# Fitting a helical minibinder to an archaeal SET domain protein

A leucine on one of the target's helices reaches into the minibinder, whose greasy side chains close around it from several directions. The target is a SET domain-containing protein from a Candidatus Lokiarchaeota archaeon.

Target sequence: MPYKEIPYNKSSYNPIEEYAEVKTSDIHGLGLFAKRMIPKNTIWWHARPKDVLIVSKEQFLTLENSKRSTLIKNYIHSLLTYSYYERELDALIFCLDDSRYVNHSFTANSGAAKDETGFRAMALRDIQAGEEITEDYSKYTLCSWLTKYKEYFDPCCW

Starting binder: MSEERARRILRKLREIIERLYDYLEREGPSENFKRFLREMARDFKEAMREDGEDAEEFLEVFLPIVVANFGEQTGDPELARRLLRILRS

The predicted pose of the binder on its target:
Amino acid sequence: MPYKEIPYNKSSYNPIEEYAEVKTSDIHGLGLFAKRMIPKNTIWWHARPKDVLIVSKEQFLTLENSKRSTLIKNYIHSLLTYSYYERELDALIFCLDDSRYVNHSFTANSGAAKDETGFRAMALRDIQAGEEITEDYSKYTLCSWLTKYKEYFDPCCW
Amino acid sequence: MSEERARRILRKLREIIERLYDYLEREGPSENFKRFLREMARDFKEAMREDGEDAEEFLEVFLPIVVANFGEQTGDPELARRLLRILRS
């Protein structure tokens, strides 16, 4: 297959820094909250290369087979907790910025932009200042090679 | 505490990625890249040793992921292969 360009944000600016902040959530642990009103259809997150790490199936299996230290175990746990599966890449997208704190809701106010890669997040409706930003994780494709870790990805297990 | 330590480690991993990307954007896979990798790896191992962790095996699996990601962002598969060869040598 020809090499496919990753739709990274090429600028030094990720909108998340203007729109959102991390706070204690009523849903779960920490959450991401709007600092100001975010109008419907606004792209409030667009990943720069430093904001995510793409971990292929092969790379993940190598990590899994190397479970010999506390550091590797903690890394795998973080990876499973803060990644989503990207079908076009057959890879986990490990969120390294504050976007990793977005919590689940079946009535979510944020979702993937039209390009389907998941490297951009869009407000599905006006999100008011102080409102928690949420996504519906039940709409994401479950990675077939991660079925034994289903509890990390299935909202019904949370 | 485990959560605070985990967040500190994650920040350190992000710092590794940023330093490596900054180097590669400026210098590419230059003759000094392997020295840069050794110095960065040494710094990380020392930091982790203060937390009671041996980071040798972690870096062996983590750094290939990072250099592959740099190749992905440039859209140049030959660069990714070259970086992996330097890392292994």

That leucine is the target's L71, part of a hydrophobic surface running past Y75 and L63 to L53. Nearby lies a charged patch formed by target residues R48, K50 and D51.

Every structure and effect described here comes from computer prediction, with nothing measured. Each mutant is built on the baseline, the best design so far, and compared with it.

## Helix 1 and the charged patch

The first mutant, R7L with R14Y, is predicted to impair binding. The binder's R7 only grazes the target, but R14 forms a salt bridge with the target's D51. Neither new side chain finds a steady partner, and the binder shifts, giving up helix 1 packing on target L71, F94 and R100. Losing the charge pair is a plausible cause.

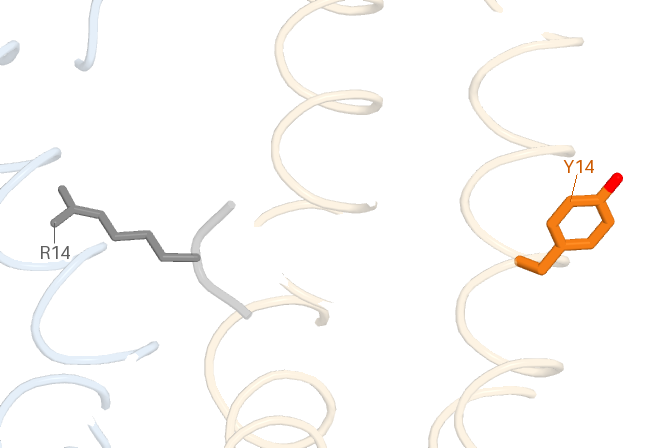
R14Y with the old binder laid onto the new pose: the old side chain is gray, the new one orange, and no target residue (blue in other close-ups) is near enough to draw. Only one of the repeated predictions is pictured each time, with dashes for its possible hydrogen bonds; the text follows the consensus of the predictions, so the two can differ.

## Helix 3 and the hydrophobic surface

With A68E and N69T, computed binding goes down sharply. The new glutamate hydrogen-bonds to the target's Q59, while threonine keeps asparagine's packing on target L53 and I54 and its hydrogen bond to the I54 backbone. These contacts do not explain the drop, though threonine's branched side chain is generally a poor fit for helices.

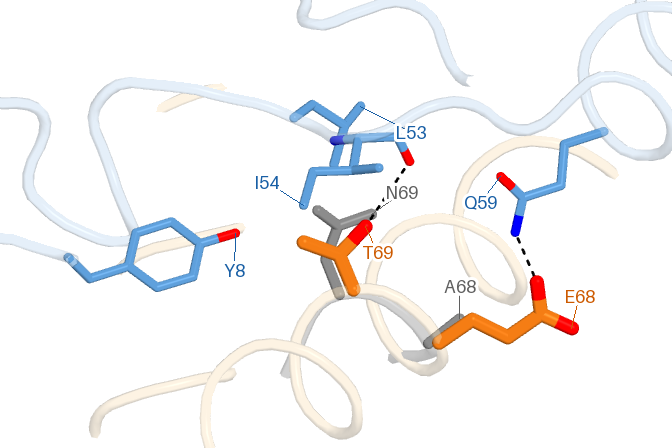
N69T and A68E beside target residues Y8, L53, I54 and Q59.

Y21S plus F58L is computed to be strongly unfavorable. Serine loses the tyrosine's contact with the target's P49. Leucine at 58 still meets target I72 and Y75 but no longer reaches L71. Both replacements remove an aromatic ring, probably leaving hydrophobic surface poorly covered.

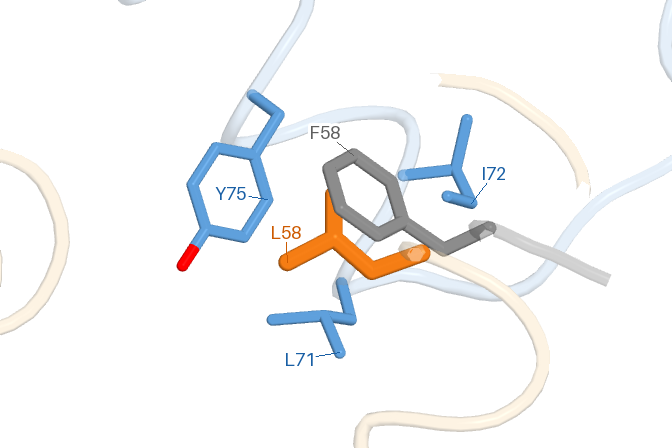
F58L with the target's L71, I72 and Y75.

The L13F, I65K mutant is predicted to bind far more weakly, and its placement is too uncertain to read new contacts. In the baseline, L13 rests on the target's Y75 and I65 on its L53, Q59 and L63. Phenylalanine may crowd the first spot, and lysine would bring a charge into the second.

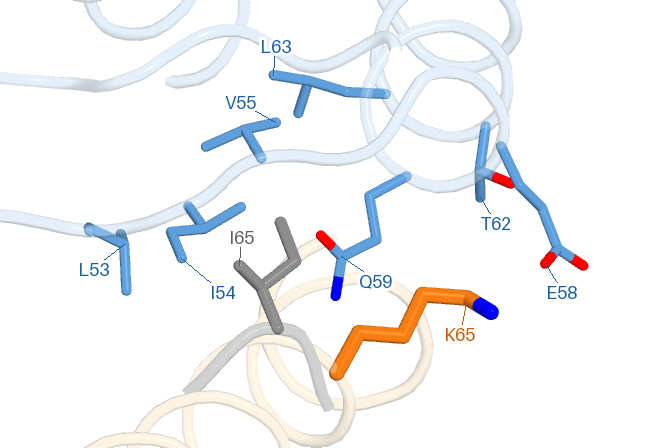
I65K among target residues including L53, Q59 and L63.

E57Y with I65Q is also predicted to be very harmful, again without a trustworthy pose. The binder's E57 hardly meets the target's I72, so it has little contact to lose. The common thread with the previous mutant is a polar side chain at 65, suggesting that this position needs to stay hydrophobic.

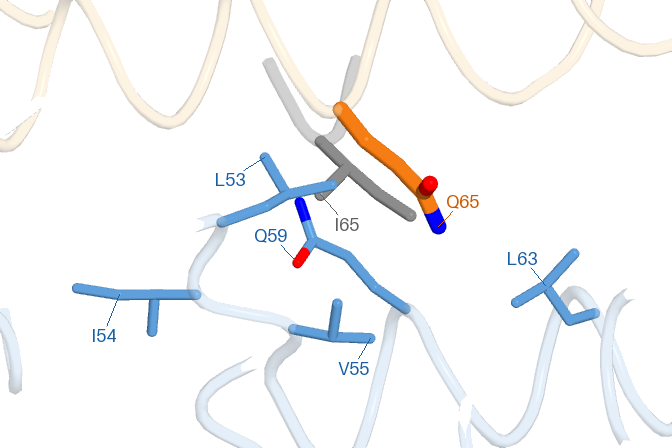
I65Q near the target's L53, V55, Q59 and L63.

Computed binding falls with E53K and N69S. Lysine in the binder's loop loses the glutamate's contact with the target's T70. Serine preserves the packing and backbone hydrogen bond at target I54, but the binder shifts and lets go of target Y3 and Y8. Keeping that hydrogen bond is apparently not enough.

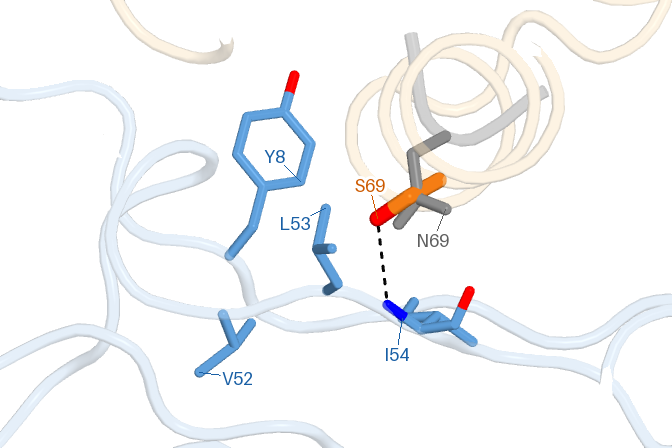
N69S alongside target residues Y8, V52, L53 and I54.

F58K together with A68K is predicted to impair binding severely, and no reliable arrangement emerges. A68 only brushes the target's Q59, whereas F58 covers target L71, I72 and Y75. Burying a lysine there would cost its charge the surrounding water, making F58K the likelier culprit.

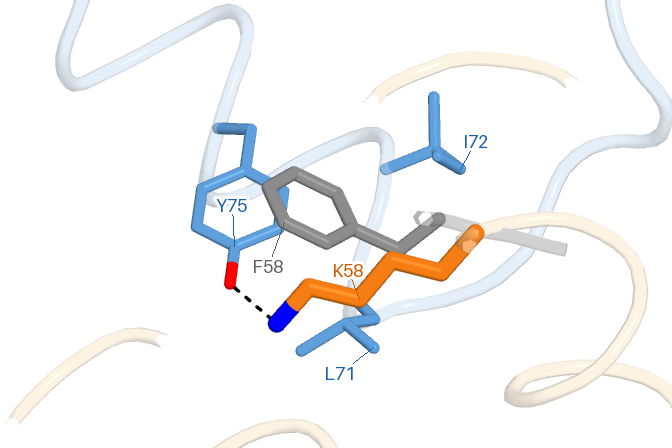
F58K facing the target's L71, I72 and Y75.

For E57H and N69L, the computed effect is highly unfavorable. The binder docks differently, with histidine against the target's S66 and S69 and leucine against its L53, V55 and Q59. Leucine's side chain cannot hydrogen-bond to the target's I54 backbone, a link that may help hold helix 3 in register.

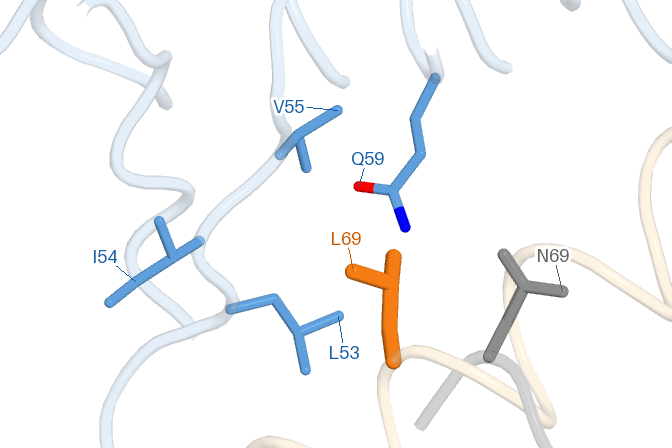
N69L, with the old binder laid onto the new pose, near target L53, I54, V55 and Q59.

## The rim, from the target's K50 to its N-terminus

E18P with G71N is predicted to be harmful. Binder position 71 has no steady target contact before or after. Proline, however, removes E18's salt bridge to the target's K50 and tends to disrupt helices. Either effect could explain why the binder shifts and helix 1 leaves target L71, F94 and R100.

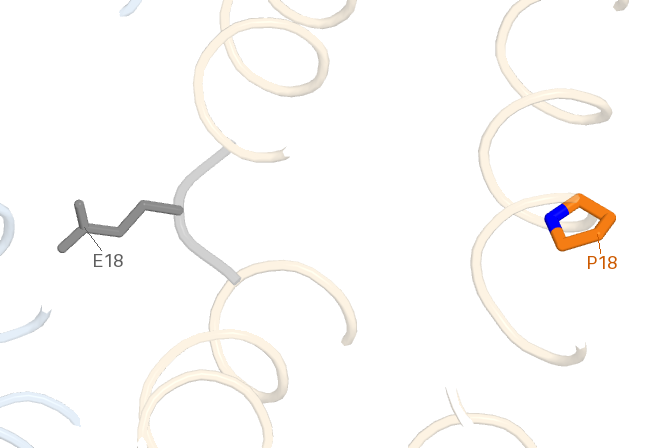
E18P with the old binder laid onto the new pose and no target residue close enough to draw.

Pairing A68E with Q73F is predicted to improve binding, and this mutant becomes the baseline. E68 again hydrogen-bonds to the target's Q59, which alanine scarcely reached. F73 takes over glutamine's contacts with target Y8 and P49, whose rings should suit an aromatic partner. Credit cannot be divided, but the result points toward N69T as the trouble in the earlier A68E mutant.

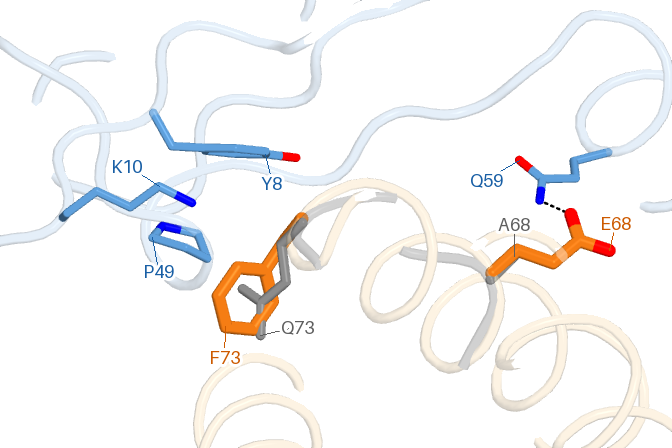
Q73F and A68E with target residues Y8, K10, P49 and Q59.

Computed binding drops steeply with R7F and P77E. In this baseline, R7 hydrogen-bonds to the target's Y101 and P77 rests on its Y3. Phenylalanine loses the bond and only skims target R100, while glutamate hardly reaches Y3. Some packing on target L71 and Y75 disappears too, so the disturbance seems to spread inward from the rim.

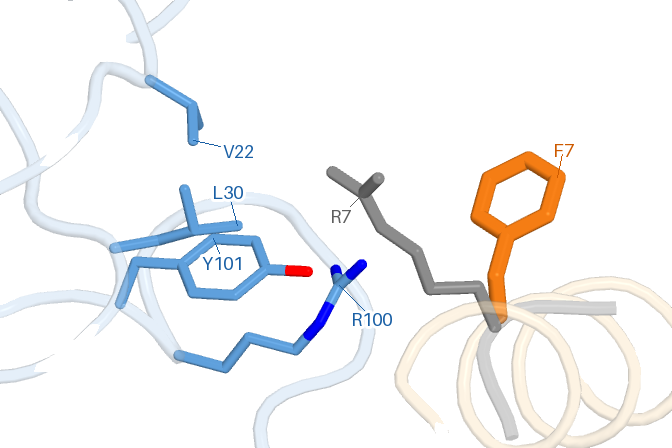
R7F near the target's V22, L30, R100 and Y101.

The V61I, E72R mutant is predicted to bind more tightly and is carried forward. Isoleucine's extra carbon extends the contact from the target's L63 to T62 as well. Arginine gives up glutamate's hydrogen bonds to target Y3, but lies along Y3 and I6 and now reaches I54. Fuller packing may account for the gain, through either replacement or both.

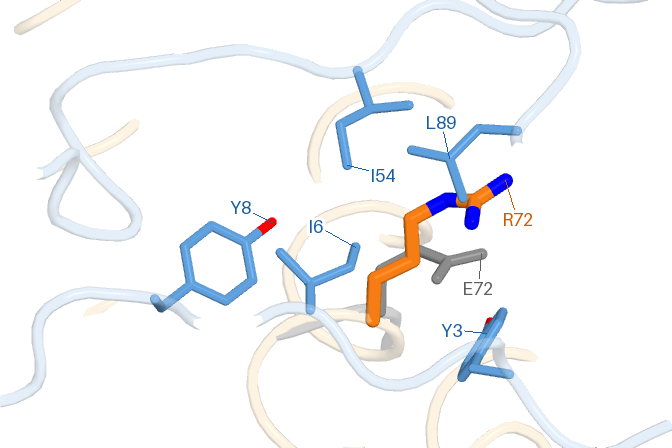
E72R beside target residues Y3, I6, Y8, I54 and L89.

## Polar anchors and the packing around them

R14N with E68A is computed to be very unfavorable. Asparagine loses the arginine's salt bridge to the target's D51 and hydrogen bond to its K50 backbone, while alanine drops the bond to target Q59. The binder shifts much as it did with R14Y, hinting that arginine's reach and charge help position helix 1.

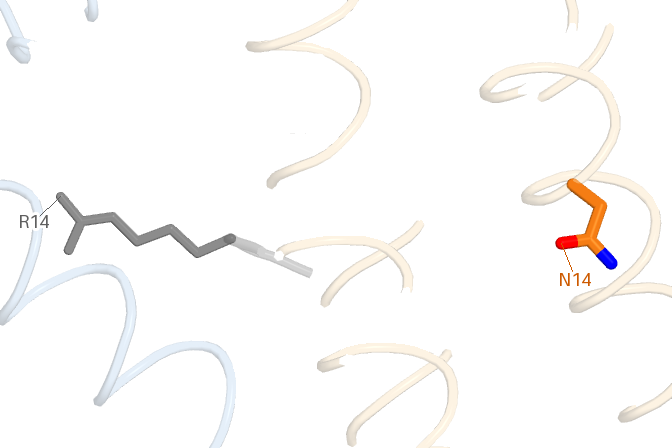
R14N with the old binder laid onto the new pose, where no target residue lies within drawing range.

M1Y and F44S together are predicted to impair binding. Tyrosine fails to keep the methionine's contact with the target's N74, and serine only grazes target L71, where F44 sat firmly. The pose shifts and helix 1 loses L71 too, consistent with the pocket around this leucine needing bulky walls.

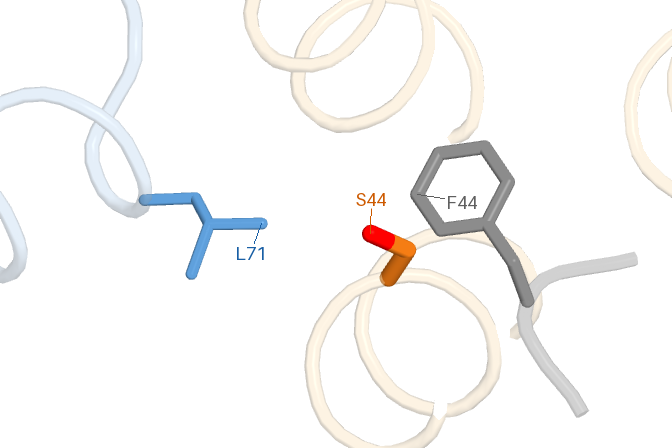
F44S next to the target's L71.

With M1N and N69F, predicted binding is much weaker. Position 1 again loses the target's N74. Phenylalanine spreads across target P49, V52, L53 and I54 but forfeits the backbone hydrogen bond, and the binder's F44 comes off target L71. Broader hydrophobic contact at 69 does not appear to compensate.

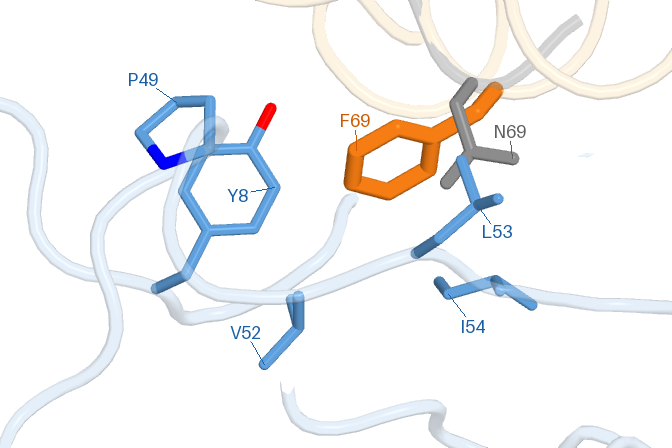
N69F among target residues Y8, P49, V52, L53 and I54.

Computed binding goes down with R14D and R72L. Aspartate loses the salt bridge and would be expected to repel the target's D51, and the binder shifts as in the other position 14 mutants. Leucine keeps none of R72's contacts with target Y3, I6 and I54, perhaps because of its shorter reach or the shift itself.

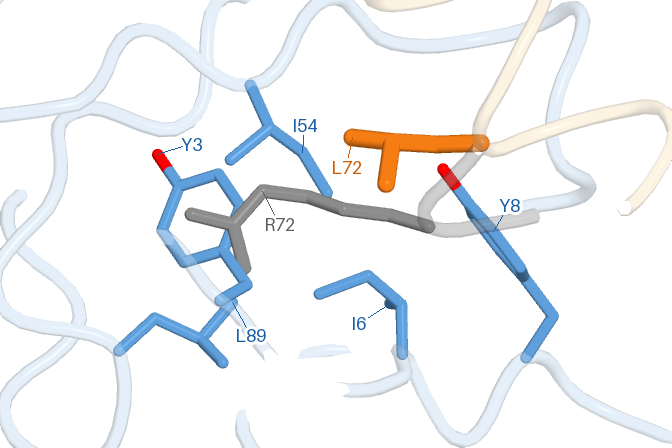
R72L with the target's Y3, I6, Y8, I54 and L89.

I17M plus Y21Q is predicted to be highly harmful. Methionine settles against the target's K50 and L53, which isoleucine only brushed, but glutamine largely loses the tyrosine's hold on target P49. The binder's F44 also leaves target L71. Along with Y21S, this suggests that a ring against the proline matters.

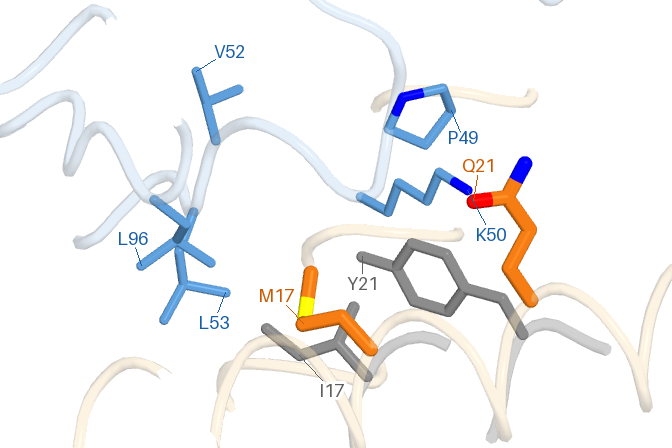
I17M and Y21Q near target residues P49, K50, V52, L53 and L96.

E3R with R7A is predicted to be harmless, with no real gain either, so the baseline stays. Position 3 trades glancing contact with the target's Y82 and Y101 for equally faint contact with its G29 and L30. R7 now only skims the target, so alanine probably has little to lose.

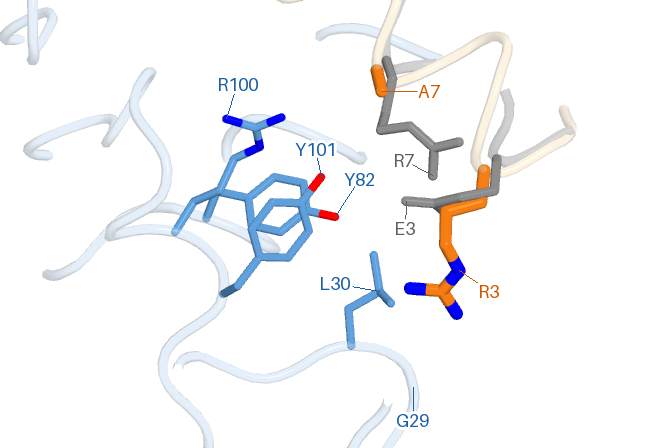
R7A and E3R beside the target's G29, L30, Y82, R100 and Y101.

## The whole interface

The best design carries V61I, A68E, E72R and Q73F, all on helix 3. It has a confidently modelled interface and is predicted to bind more tightly than the start.

Final binder: MSEERARRILRKLREIIERLYDYLEREGPSENFKRFLREMARDFKEAMREDGEDAEEFLEIFLPIVVENFGRFTGDPELARRLLRILRS

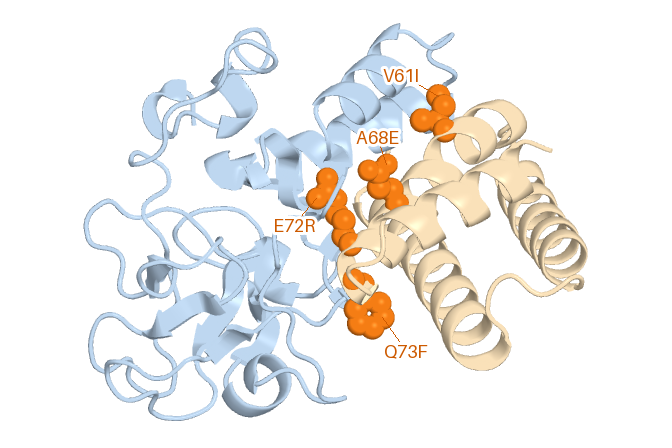
The final complex, with the target pale blue, the binder pale orange and side chains that differ from the start as orange spheres.

Because replacements come in pairs, each position's role is an inference. The predictions favor a well-filled hydrophobic center: the binder's I9, F44, M48 and F58 around the target's L71, binder L13 and F62 on target Y75, and isoleucines at 61 and 65 over the target's T62, L63 and L53.

Around that center, they favor rings at binder positions 21 and 73 against the target's P49, and a long arginine at 72 along the target's N-terminal stretch. The preferred polar partners are the binder's R14 for target D51, E18 for K50, E68 for Q59, and N69 for the I54 backbone.

They disfavor charged or polar side chains at 58 and 65, smaller ones at 21, 44 and 58, proline at 18, and every substitute tried for R14 or N69. Binder positions 3 and 7 seem to leave some freedom, at least for arginine and alanine respectively.